# Fitting a minibinder to a tryptophan-rich helix

A tryptophan at the start of a helix was the most distinctive residue of the site, its broad indole ring surrounded by binder side chains. It belonged to the target, a methyltransferase type 11 domain-containing protein from unclassified Candidatus Omnitrophota.

Target sequence: MTQAQQEAELCGMVPEDHDPIFVAQHLSAYAFTRPQVAGARVMEVGFGAGYGTAYLAEAAASVVGVDVAAGNIPRAQQRYGRPNVVFQYFDGYHLPFPDGAFDAAGSFQVIEHVPEPRLDEWLREIRRVLTPGGRFFVSTLNLAHNRKPGRPYEKLPYHEKEFTAPELGALLRRTFPSVTMHGVHPTWPHRCWRRLKKWGVKADRFYDHATTADFVVTRRNVPGAMDLLAVCGARPGS

Starting minibinder, 82 residues: SEEEFIRFFNQLVILMDIIYNALFKSDDKEELDEAVMQWLATGDVSHPLFAKLSPEQLAYIRSLKDMPDEELAAKVEEVKKQ

Predicted starting complex, target first:
């Protein structure tokens, strides 16, 4: 995990403050999710700075963002407020919404911050507020990518638990009957720019203009992905 | 020229995809980088890594030198989705 990635996770994503390649990687899960929630009532758990909430709201009918950090609410509202976006506080475990209030939910780069003994409680509350046909989109770093053989690795002190793809899938399946695992990968052109840079070619023309199009969310080689993204359904086979 | 760089870059993307799918499932291999740099420099497939490819795969890699720009670009679009 780079220092820039760490800072984004702690403070939330504000695109103007980060390198385009880091922003693009972070937003790739949102870019995958947004077309799938067109016209939907969406809840986002852990909205951080609020950019992702507003990004989803460009396609969703409405988005309600909840976060444990009450200080995030005024900043998110001021910077990313929209007529169809609501930012509000929650205690981290009880969602102040009735059963079936939302057609979709998202939580991106948040689950690694939930205390491990409380993970099932956290997931059950998310499932509760979804309609029977609703889907939950969840992303987190891939432990297997960051813990490469021959490299030292220490879990960040702010992370409660980091997951491999099998671990995350098994956890999610305790609550959601349907779980489809995806991985976020650099596209092959992106990988080639990484090679050219390693070989001494200046790559500013790529890295200064990187977008979510330079990443792909796919079911291929999920164990080796940069980030994990799961699509979870409340009904079997969703 | 910009056109020449784009052609070179598209050839590189296609080559990397072929080699990784045929021989390696990770882009961290140093041996892969050596084979690719040799091909880029000379067009030569004499690196030992290429000996593991089928004659059909080698013929395809050789064809990248003369492949039309629009065909290279179309192939790159397919590769992006992987």
């Amino acid at each position: 995990m780079t220092q820039a990635q760490q800072e984004a996770e702690l403070c939330g994503m504000v695109p103007e403050d980060h390198d385009p390649i880091f922003v693009a990687q972070h937003l790739s899960a949102y870019a995958f999710t947004r077309p799938q929630v067109a016209g939907a009532r969406v809840m986002e758990v852990g909205f951080g700075a609020g950019y992702g909430t507003a990004y989803l709201a460009e396609a969703a009918a409405s988005v309600v963002g909840v976060d444990v950090a009450a200080g995030n609410i005024p900043r998110a509202q001021q910077r990313y407020g929209r007529p169809n976006v609501v930012f509000q506080y929650f205690d981290g475990y009880h969602l102040p919404f009735p059963d079936g209030a939302f057609d979709a939910a998202g939580s991106f780069q948040v689950i690694e911050h939930v205390p491990e003994p409380r993970l099932d409680e956290w997931l059950r509350e998310i499932r509760r507020v979804l309609t029977p046909g609703g889907r939950f989109f969840v992303s987190t770093l891939n432990l297997a990518h960051n813990r490469k053989p021959g490299r030292p690795y220490e879990k960040l002190p702010y992370h409660e638990k980091e997951f491999t793809a099998p671990e995350l899938g098994a956890l999610l399946r305790r609550t959601f009957p349907s779980v489809t695992m995806h991985g976020v990968h650099p596209t092959w052109p992106h990988r080639c720019w990484r090679r050219l840079k390693k070989w001494g070619v200046k790559a500013d023309r790529f890295y200064d203009h990187a977008t979510t199009a330079d990443f792909v969310v796919t079911r291929r080689n999920v164990p080796g992905a940069m980030d994990l993204l799961a699509v979870c359904g409340a009904r079997p086979g969703s | 020229s910009e056109e020449e760089f784009i052609r070179f870059f598209n050839q590189l993307v296609i080559l990397m995809d072929i080699i990784y799918n045929a021989l390696f499932k990770s882009d961290d291999k140093e041996e892969l980088d050596e084979a690719v740099m040799q091909w880029l420099a000379t067009g030569d497939v004499s690196h030992p890594l290429f000996a593991k490819l089928s004659p059909e795969q080698l013929a395809y890699i050789r064809s990248l030198k003369d492949m039309p720009d629009e065909e290279l670009a179309a192939k790159v679009e397919e590769v992006k989705k992987q």

Every structure and effect on binding described here came from computation rather than experiment.

The target helix presented Trp188, Pro189, Cys192, Trp193, Leu196 and Trp199, bordered by the basic Arg195, Lys198 and Arg205. The binder laid helix 1 along this surface, with helix 2 beside Trp199 and helix 5 beside Trp188 and Pro189. Throughout, residues numbered up to 82 are the binder's and higher ones the target's. Each candidate was made from, and compared with, the best design so far, called the working design.

## The helical face and its borders

The first candidate was Tyr20Ser + Met37Lys + Lys80Arg, at positions that rested on the target's Trp188, Trp199 and Pro189, respectively. The predicted binding call was a gain, and this became the working design. Ser20 and Lys37 kept their partners, and Asp33 gained a hydrogen bond to Trp199. Arg80 added packing on Thr187, a hydrogen bond to the Ala213 backbone and a salt bridge with Asp214. Its guanidinium group, able to engage several acceptors, plausibly contributed, although the swap was not tested alone.

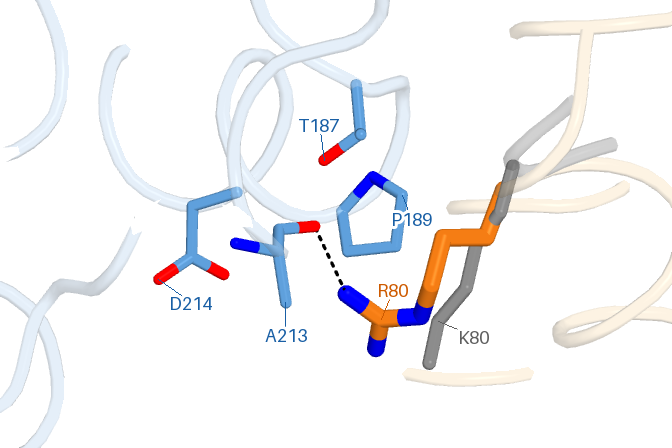
Lys80Arg beside target Thr187, Pro189, Ala213 and Asp214, with the old side chain gray, the new one orange and target residues blue. Throughout, dashed lines are the polar contacts of just the one model drawn; some don't hold up in repeat predictions, and the text doesn't count them.

Glu2Lys + Phe5His + Leu40Gln changed a glutamate paired with Arg205, a ring lying against Trp193, Leu196 and Arg205, and a leucine that grazed Trp199. Had these swaps been adopted, the target would have been held far more weakly, according to the prediction. No reliable pose emerged. Lys2 may have repelled Arg205, while histidine offered a smaller, more polar ring.

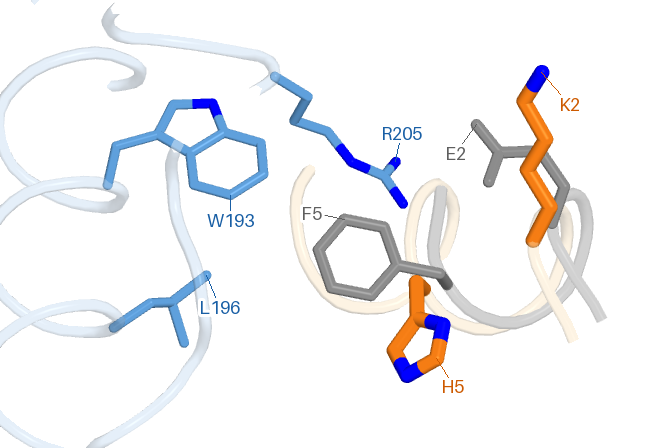
Phe5His and Glu2Lys laid onto the earlier pose, near target Trp193, Leu196 and Arg205.

In Met16Ala + Leu32Ile, the methionine had spanned Trp188, Cys192 and Arg195, whereas the leucine only brushed Arg195. Computed affinity turned out far lower, and the binder could not be placed with confidence. Alanine was probably too short to fill the methionine's space.

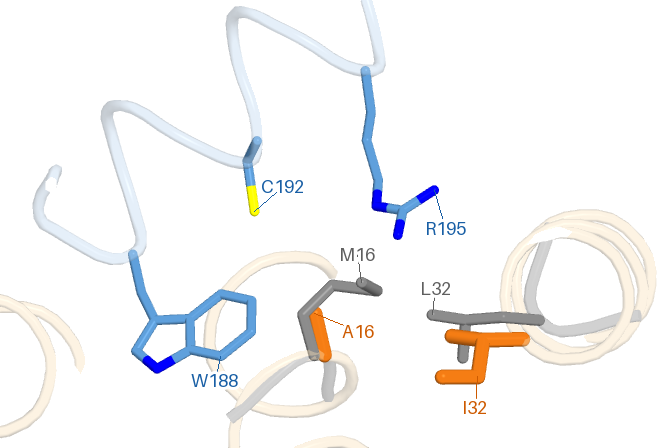
Met16Ala and Leu32Ile overlaid on the earlier pose, with target Trp188, Cys192 and Arg195.

Ser20Gly + Ser26Asn + Arg80Glu altered a serine on Trp188, a loop serine with no steady partner, and the arginine paired with Asp214. The modelled effect on binding was a reduction. Glu80 retained only Pro189 and Gly20 scarcely reached Trp188, though Leu32 settled against Arg195. Placing an acid near Asp214 was a likely cost.

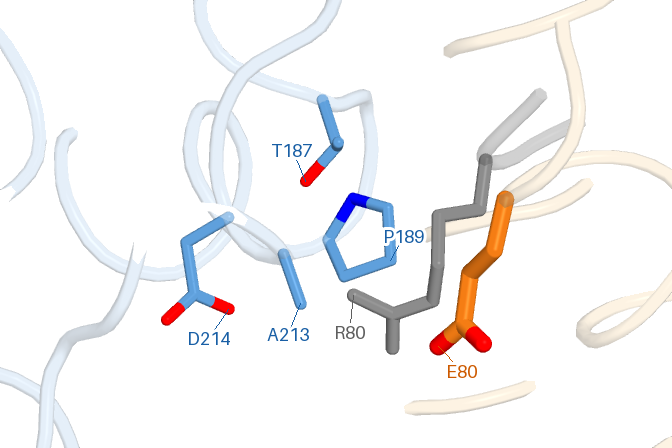
Arg80Glu beside target Thr187, Pro189, Ala213 and Asp214.

Leu12Glu + Lys37Leu replaced a leucine covering Cys192 and Leu196 and a lysine lying on Trp199. The takeaway was that predicted binding deteriorated sharply. No dependable arrangement was found, perhaps because a carboxylate at position 12 would have to shed water against a nonpolar patch.

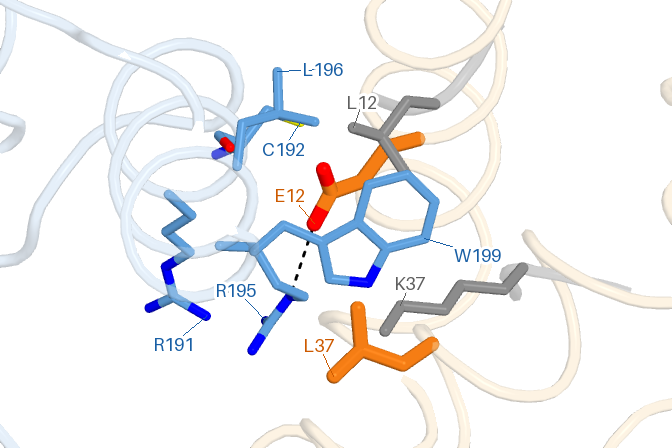
Leu12Glu and Lys37Leu with target Cys192, Arg195, Leu196 and Trp199.

## Around the target's Trp188 and Pro189

Glu77Asp + Arg80Met concerned helix 5, where Glu77 had no lasting contact and Arg80 engaged Thr187, Pro189, Ala213 and Asp214. The computed call was a loss of binding. Met80 still packed against Thr187 and Pro189 but made neither polar bond, and Val13 and Asp17 came away from Trp188. Packing alone seemed a poor substitute for arginine's charged tip.

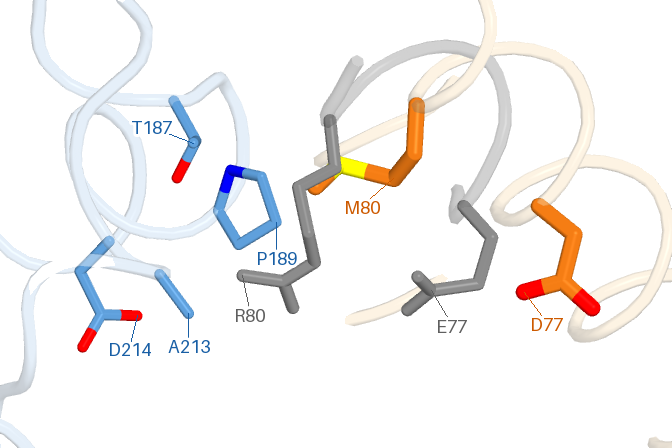
Arg80Met and Glu77Asp with target Thr187, Pro189, Ala213 and Asp214.

Val79Ile + Arg80Phe exchanged that same arginine and the neighbouring valine, which sat on Trp188. With these swaps, the target was expected to be held far more weakly. The pose was uncertain, leaving no contacts to interpret, but phenylalanine's inability to pair with Asp214 made it the likelier cause.

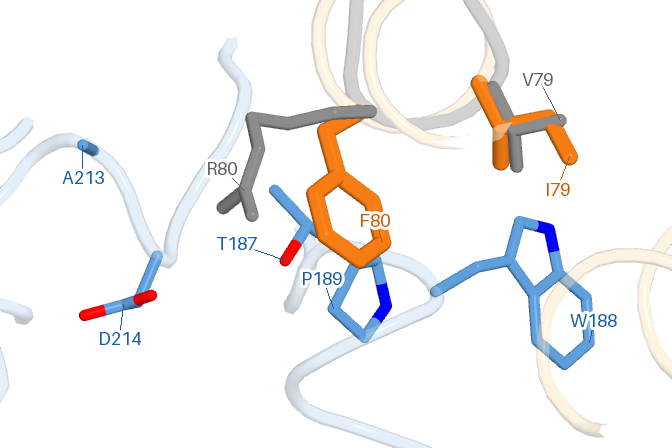
Arg80Phe and Val79Ile laid onto the earlier pose, near target Trp188, Pro189 and Asp214.

Asp17Ala + Lys25Tyr removed an aspartate lying against Trp188 and a loop lysine without a stable contact. Predicted affinity turned out higher, and both swaps entered the working design. Ala17 still met Trp188, while Tyr25 found no steady partner. The contacts did not explain the gain, although a methyl group may have suited the indole better than a carboxylate.

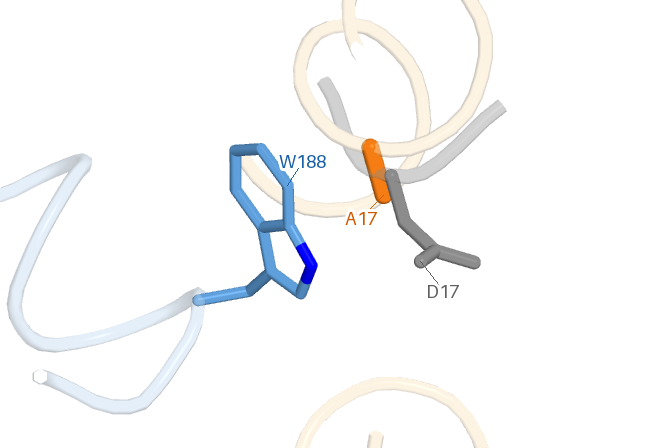
Asp17Ala beside target Trp188.

Met16Asn + Asp28Glu + Asp33Tyr involved the methionine across Trp188, Cys192 and Arg195 and two aspartates. Asp28 skimmed Arg195 and Lys198, while Asp33 formed salt bridges with both and leaned on Trp199. Judged against the working design, the computed effect on binding was a large reduction. No credible pose remained. Nonpolar packing and charge pairing were probably lost together, and their costs could not be separated.

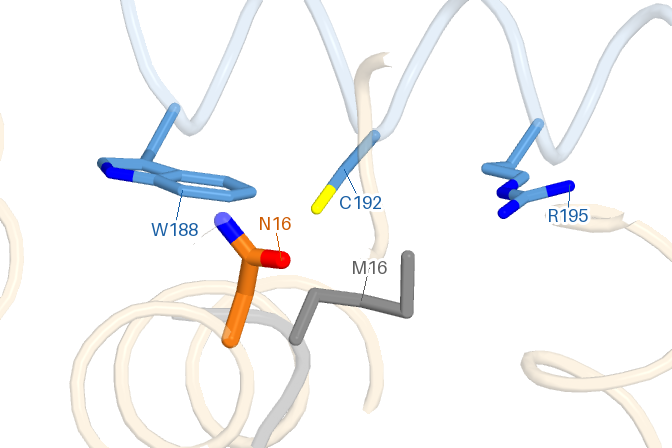
Met16Asn overlaid on the earlier pose, with target Trp188, Cys192 and Arg195.

## The edge near the target's Val216 and Arg220

In Ser26Asp + Val79Ile + Gln82Trp, the serine had lacked a regular partner, the valine had packed against Trp188, and the terminal glutamine had grazed Trp188 and Arg220. The takeaway was that modelled binding improved, and all three swaps were carried forward. Trp82 made a backbone hydrogen bond to Arg220, which also bonded to Asn21. Ile79 stayed on Trp188 and Asp26 just reached Arg195, while Leu40 lost its packing on Trp199, as did Arg80 on Thr187. The bonds to Arg220 may have outweighed those losses.

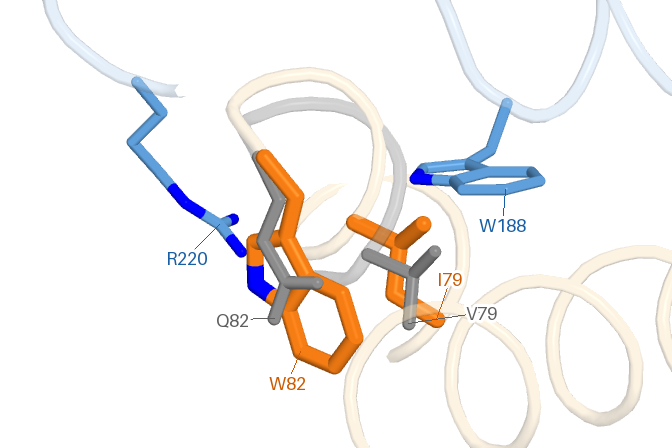
Gln82Trp and Val79Ile with target Trp188 and Arg220.

Ala17Asp + Lys37Met + Trp82Gln restored starting residues at positions touching Trp188, Trp199 and Arg220, respectively. The predicted binding call was a heavy loss. Asp17 and Met37 kept their packing and Arg80 regained Thr187, but Gln82 only brushed Val216, Thr218 and Arg220. The missing backbone bond and the return of charge beside Trp188 may both have mattered.

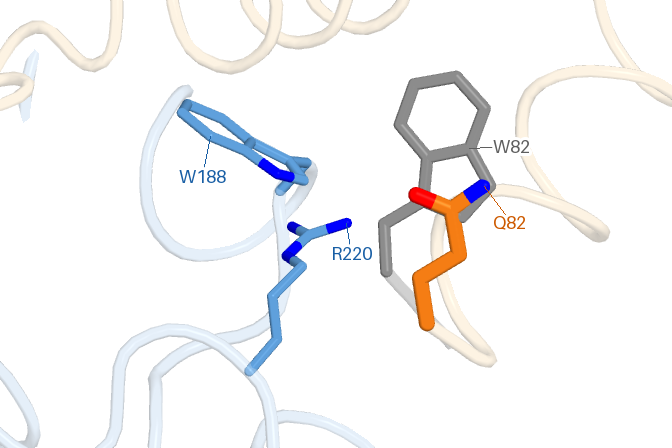
Trp82Gln beside target Trp188 and Arg220.

Ala17Val + Lys81Tyr changed the alanine on Trp188 and a lysine in slight contact with Val216. Had the pair been adopted, the target would have been held about equally tightly in the model, so the working design stood. Tyr81 packed against Thr187 and Val216 and made a backbone hydrogen bond to Arg220. Val36 and Leu40 closed onto Trp199, and Arg80 onto Thr187. However, Asn21 lost its bond to Arg220 and Ile79 its packing on Trp188, so the changes apparently cancelled.

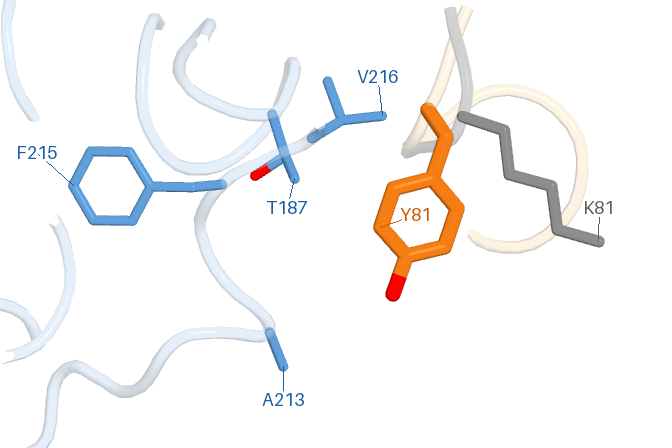
Lys81Tyr with target Thr187, Ala213, Phe215 and Val216.

## The nonpolar centre and its polar rim

Val13Met + Asp28Ser + Val36Gln replaced a valine nestled among Trp188, Pro189 and Cys192, the aspartate skimming Arg195 and Lys198, and a valine at the fringe of Trp199. Computed affinity turned out far lower. Yet Met13 kept the same partners, Ser28 made a backbone hydrogen bond to Lys198, and Gln36 bonded to Arg195 while lying on Trp199. Met16 also reached Arg191, and Leu40 rested on Trp199. These contacts did not account for the loss, though crowding at position 13 was possible.

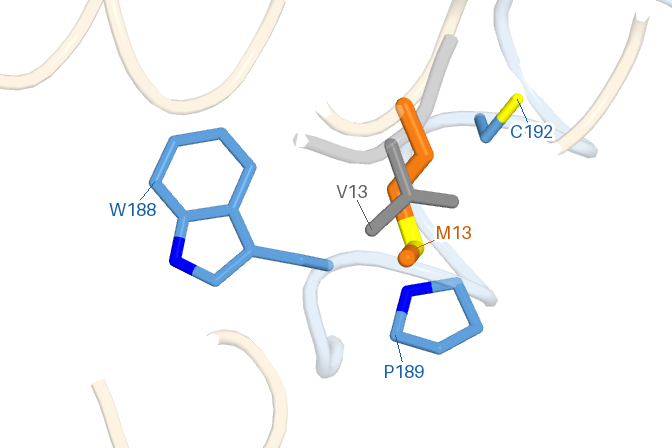
Val13Met among target Trp188, Pro189 and Cys192.

Before Asn21Glu + Leu40Met + Ile79Leu, the asparagine bonded to Arg220, the leucine lightly touched Trp199, and the isoleucine lay on Trp188. The predicted effect on binding was a reduction. Despite its complementary charge, Glu21 lost Arg220 and merely grazed Trp188. Met40 had no stable contact and Phe5 left Arg205, although Leu79 kept Trp188 and Trp82 packed against Arg220. The lost hydrogen bond may have contributed.

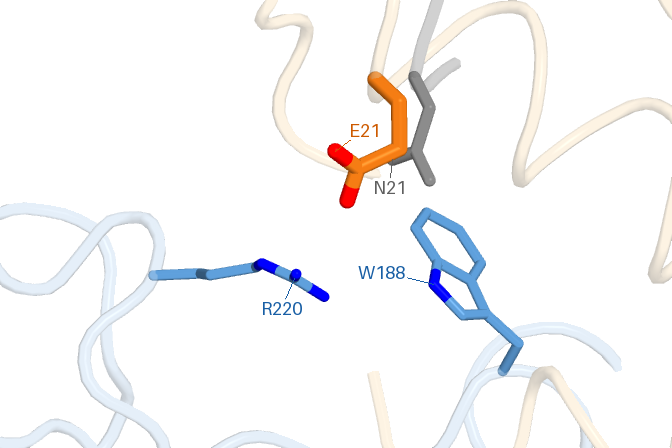
Asn21Glu with target Trp188 and Arg220.

Phe9Lys + Arg80Leu exchanged a ring seated among Pro189, Cys192, Trp193 and Leu196 and the arginine touching Pro189 and Asp214. The takeaway was that expected binding deteriorated severely. The model gave no trustworthy placement, plausibly because the pair put charge into the nonpolar centre while removing it from a salt bridge.

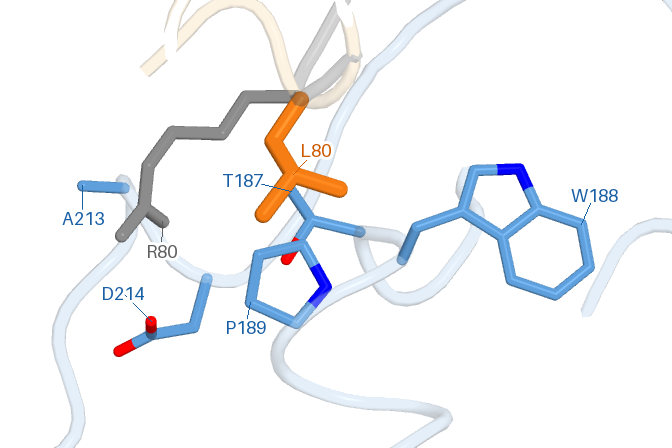
Arg80Leu laid onto the earlier pose, near target Thr187, Pro189 and Asp214.

Leu12Gln + Lys29Pro + Asp33Ser altered the leucine on Cys192 and Leu196, a loop lysine brushing Arg195, and the aspartate bonded to Arg195 and Trp199. The computed binding call was a large loss, with no well-defined pose. A polar residue at position 12, a missing salt bridge and a loop constrained by proline were all possible causes.

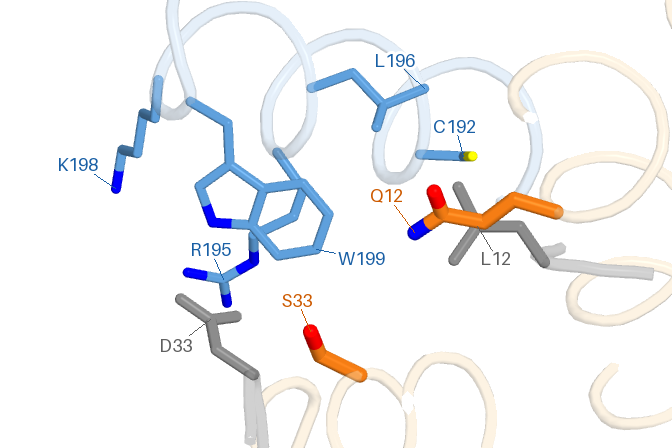
Leu12Gln and Asp33Ser with target Cys192, Arg195, Leu196 and Trp199.

In Phe8Tyr + Asp26Asn + Asp28Ser, the phenylalanine had rested on Leu196, both aspartates had grazed Arg195, and Asp28 had also skimmed Lys198. With these swaps, the target was predicted to be held far more weakly. The binder's position was unresolved. The loop acids may have attracted the basic rim even without close contact, or the added hydroxyl may have fitted poorly beside Leu196.

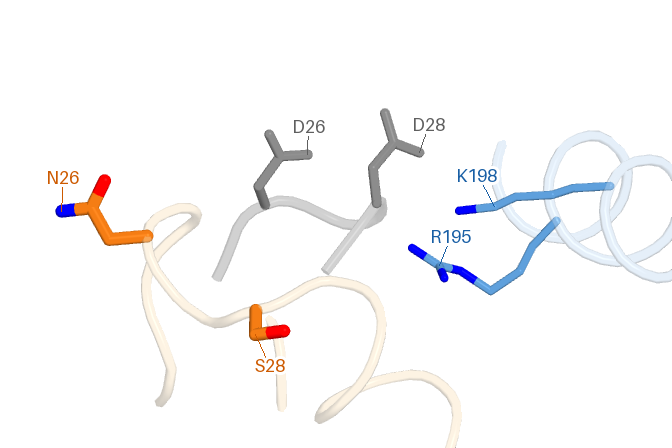
Asp28Ser and Asp26Asn overlaid on the earlier pose, with target Arg195 and Lys198.

## The interface as a whole

The best design carried Asp17Ala + Tyr20Ser + Lys25Tyr + Ser26Asp + Met37Lys + Val79Ile + Lys80Arg + Gln82Trp. Its predicted binding was far better than that of the start, and its interface was modelled with confidence.

Final sequence: SEEEFIRFFNQLVILMAIISNALFYDDDKEELDEAVKQWLATGDVSHPLFAKLSPEQLAYIRSLKDMPDEELAAKVEEIRKW

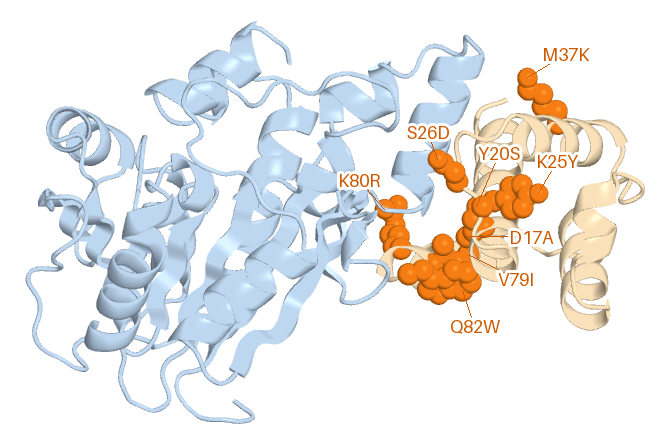
The final complex, with the target pale blue, the binder pale orange and side chains differing from the start as orange spheres.

Because swaps always came in groups, preferences at single positions remained inferences. The predictions favored a nonpolar face on binder helix 1, with Phe5, Phe8, Phe9, Leu12, a compact Val13 and a long Met16 covering the target from Trp188 to Leu196. Around Trp188, they favored small, uncharged side chains at positions 17 and 20 and a branched aliphatic one at 79.

At the rim, they favored matched polar partners: Glu2 for the target's Arg205, Asp33 and an acidic loop for Arg195, Arg80 for Asp214, and hydrogen bonds to Arg220 from Asn21 and through the backbone at Trp82. The changes to avoid, on these predictions, were adding polarity to the central face, shortening Met16, enlarging Val13, stripping acids from opposite the basic rim, and replacing Arg80 with an acidic or nonpolar residue.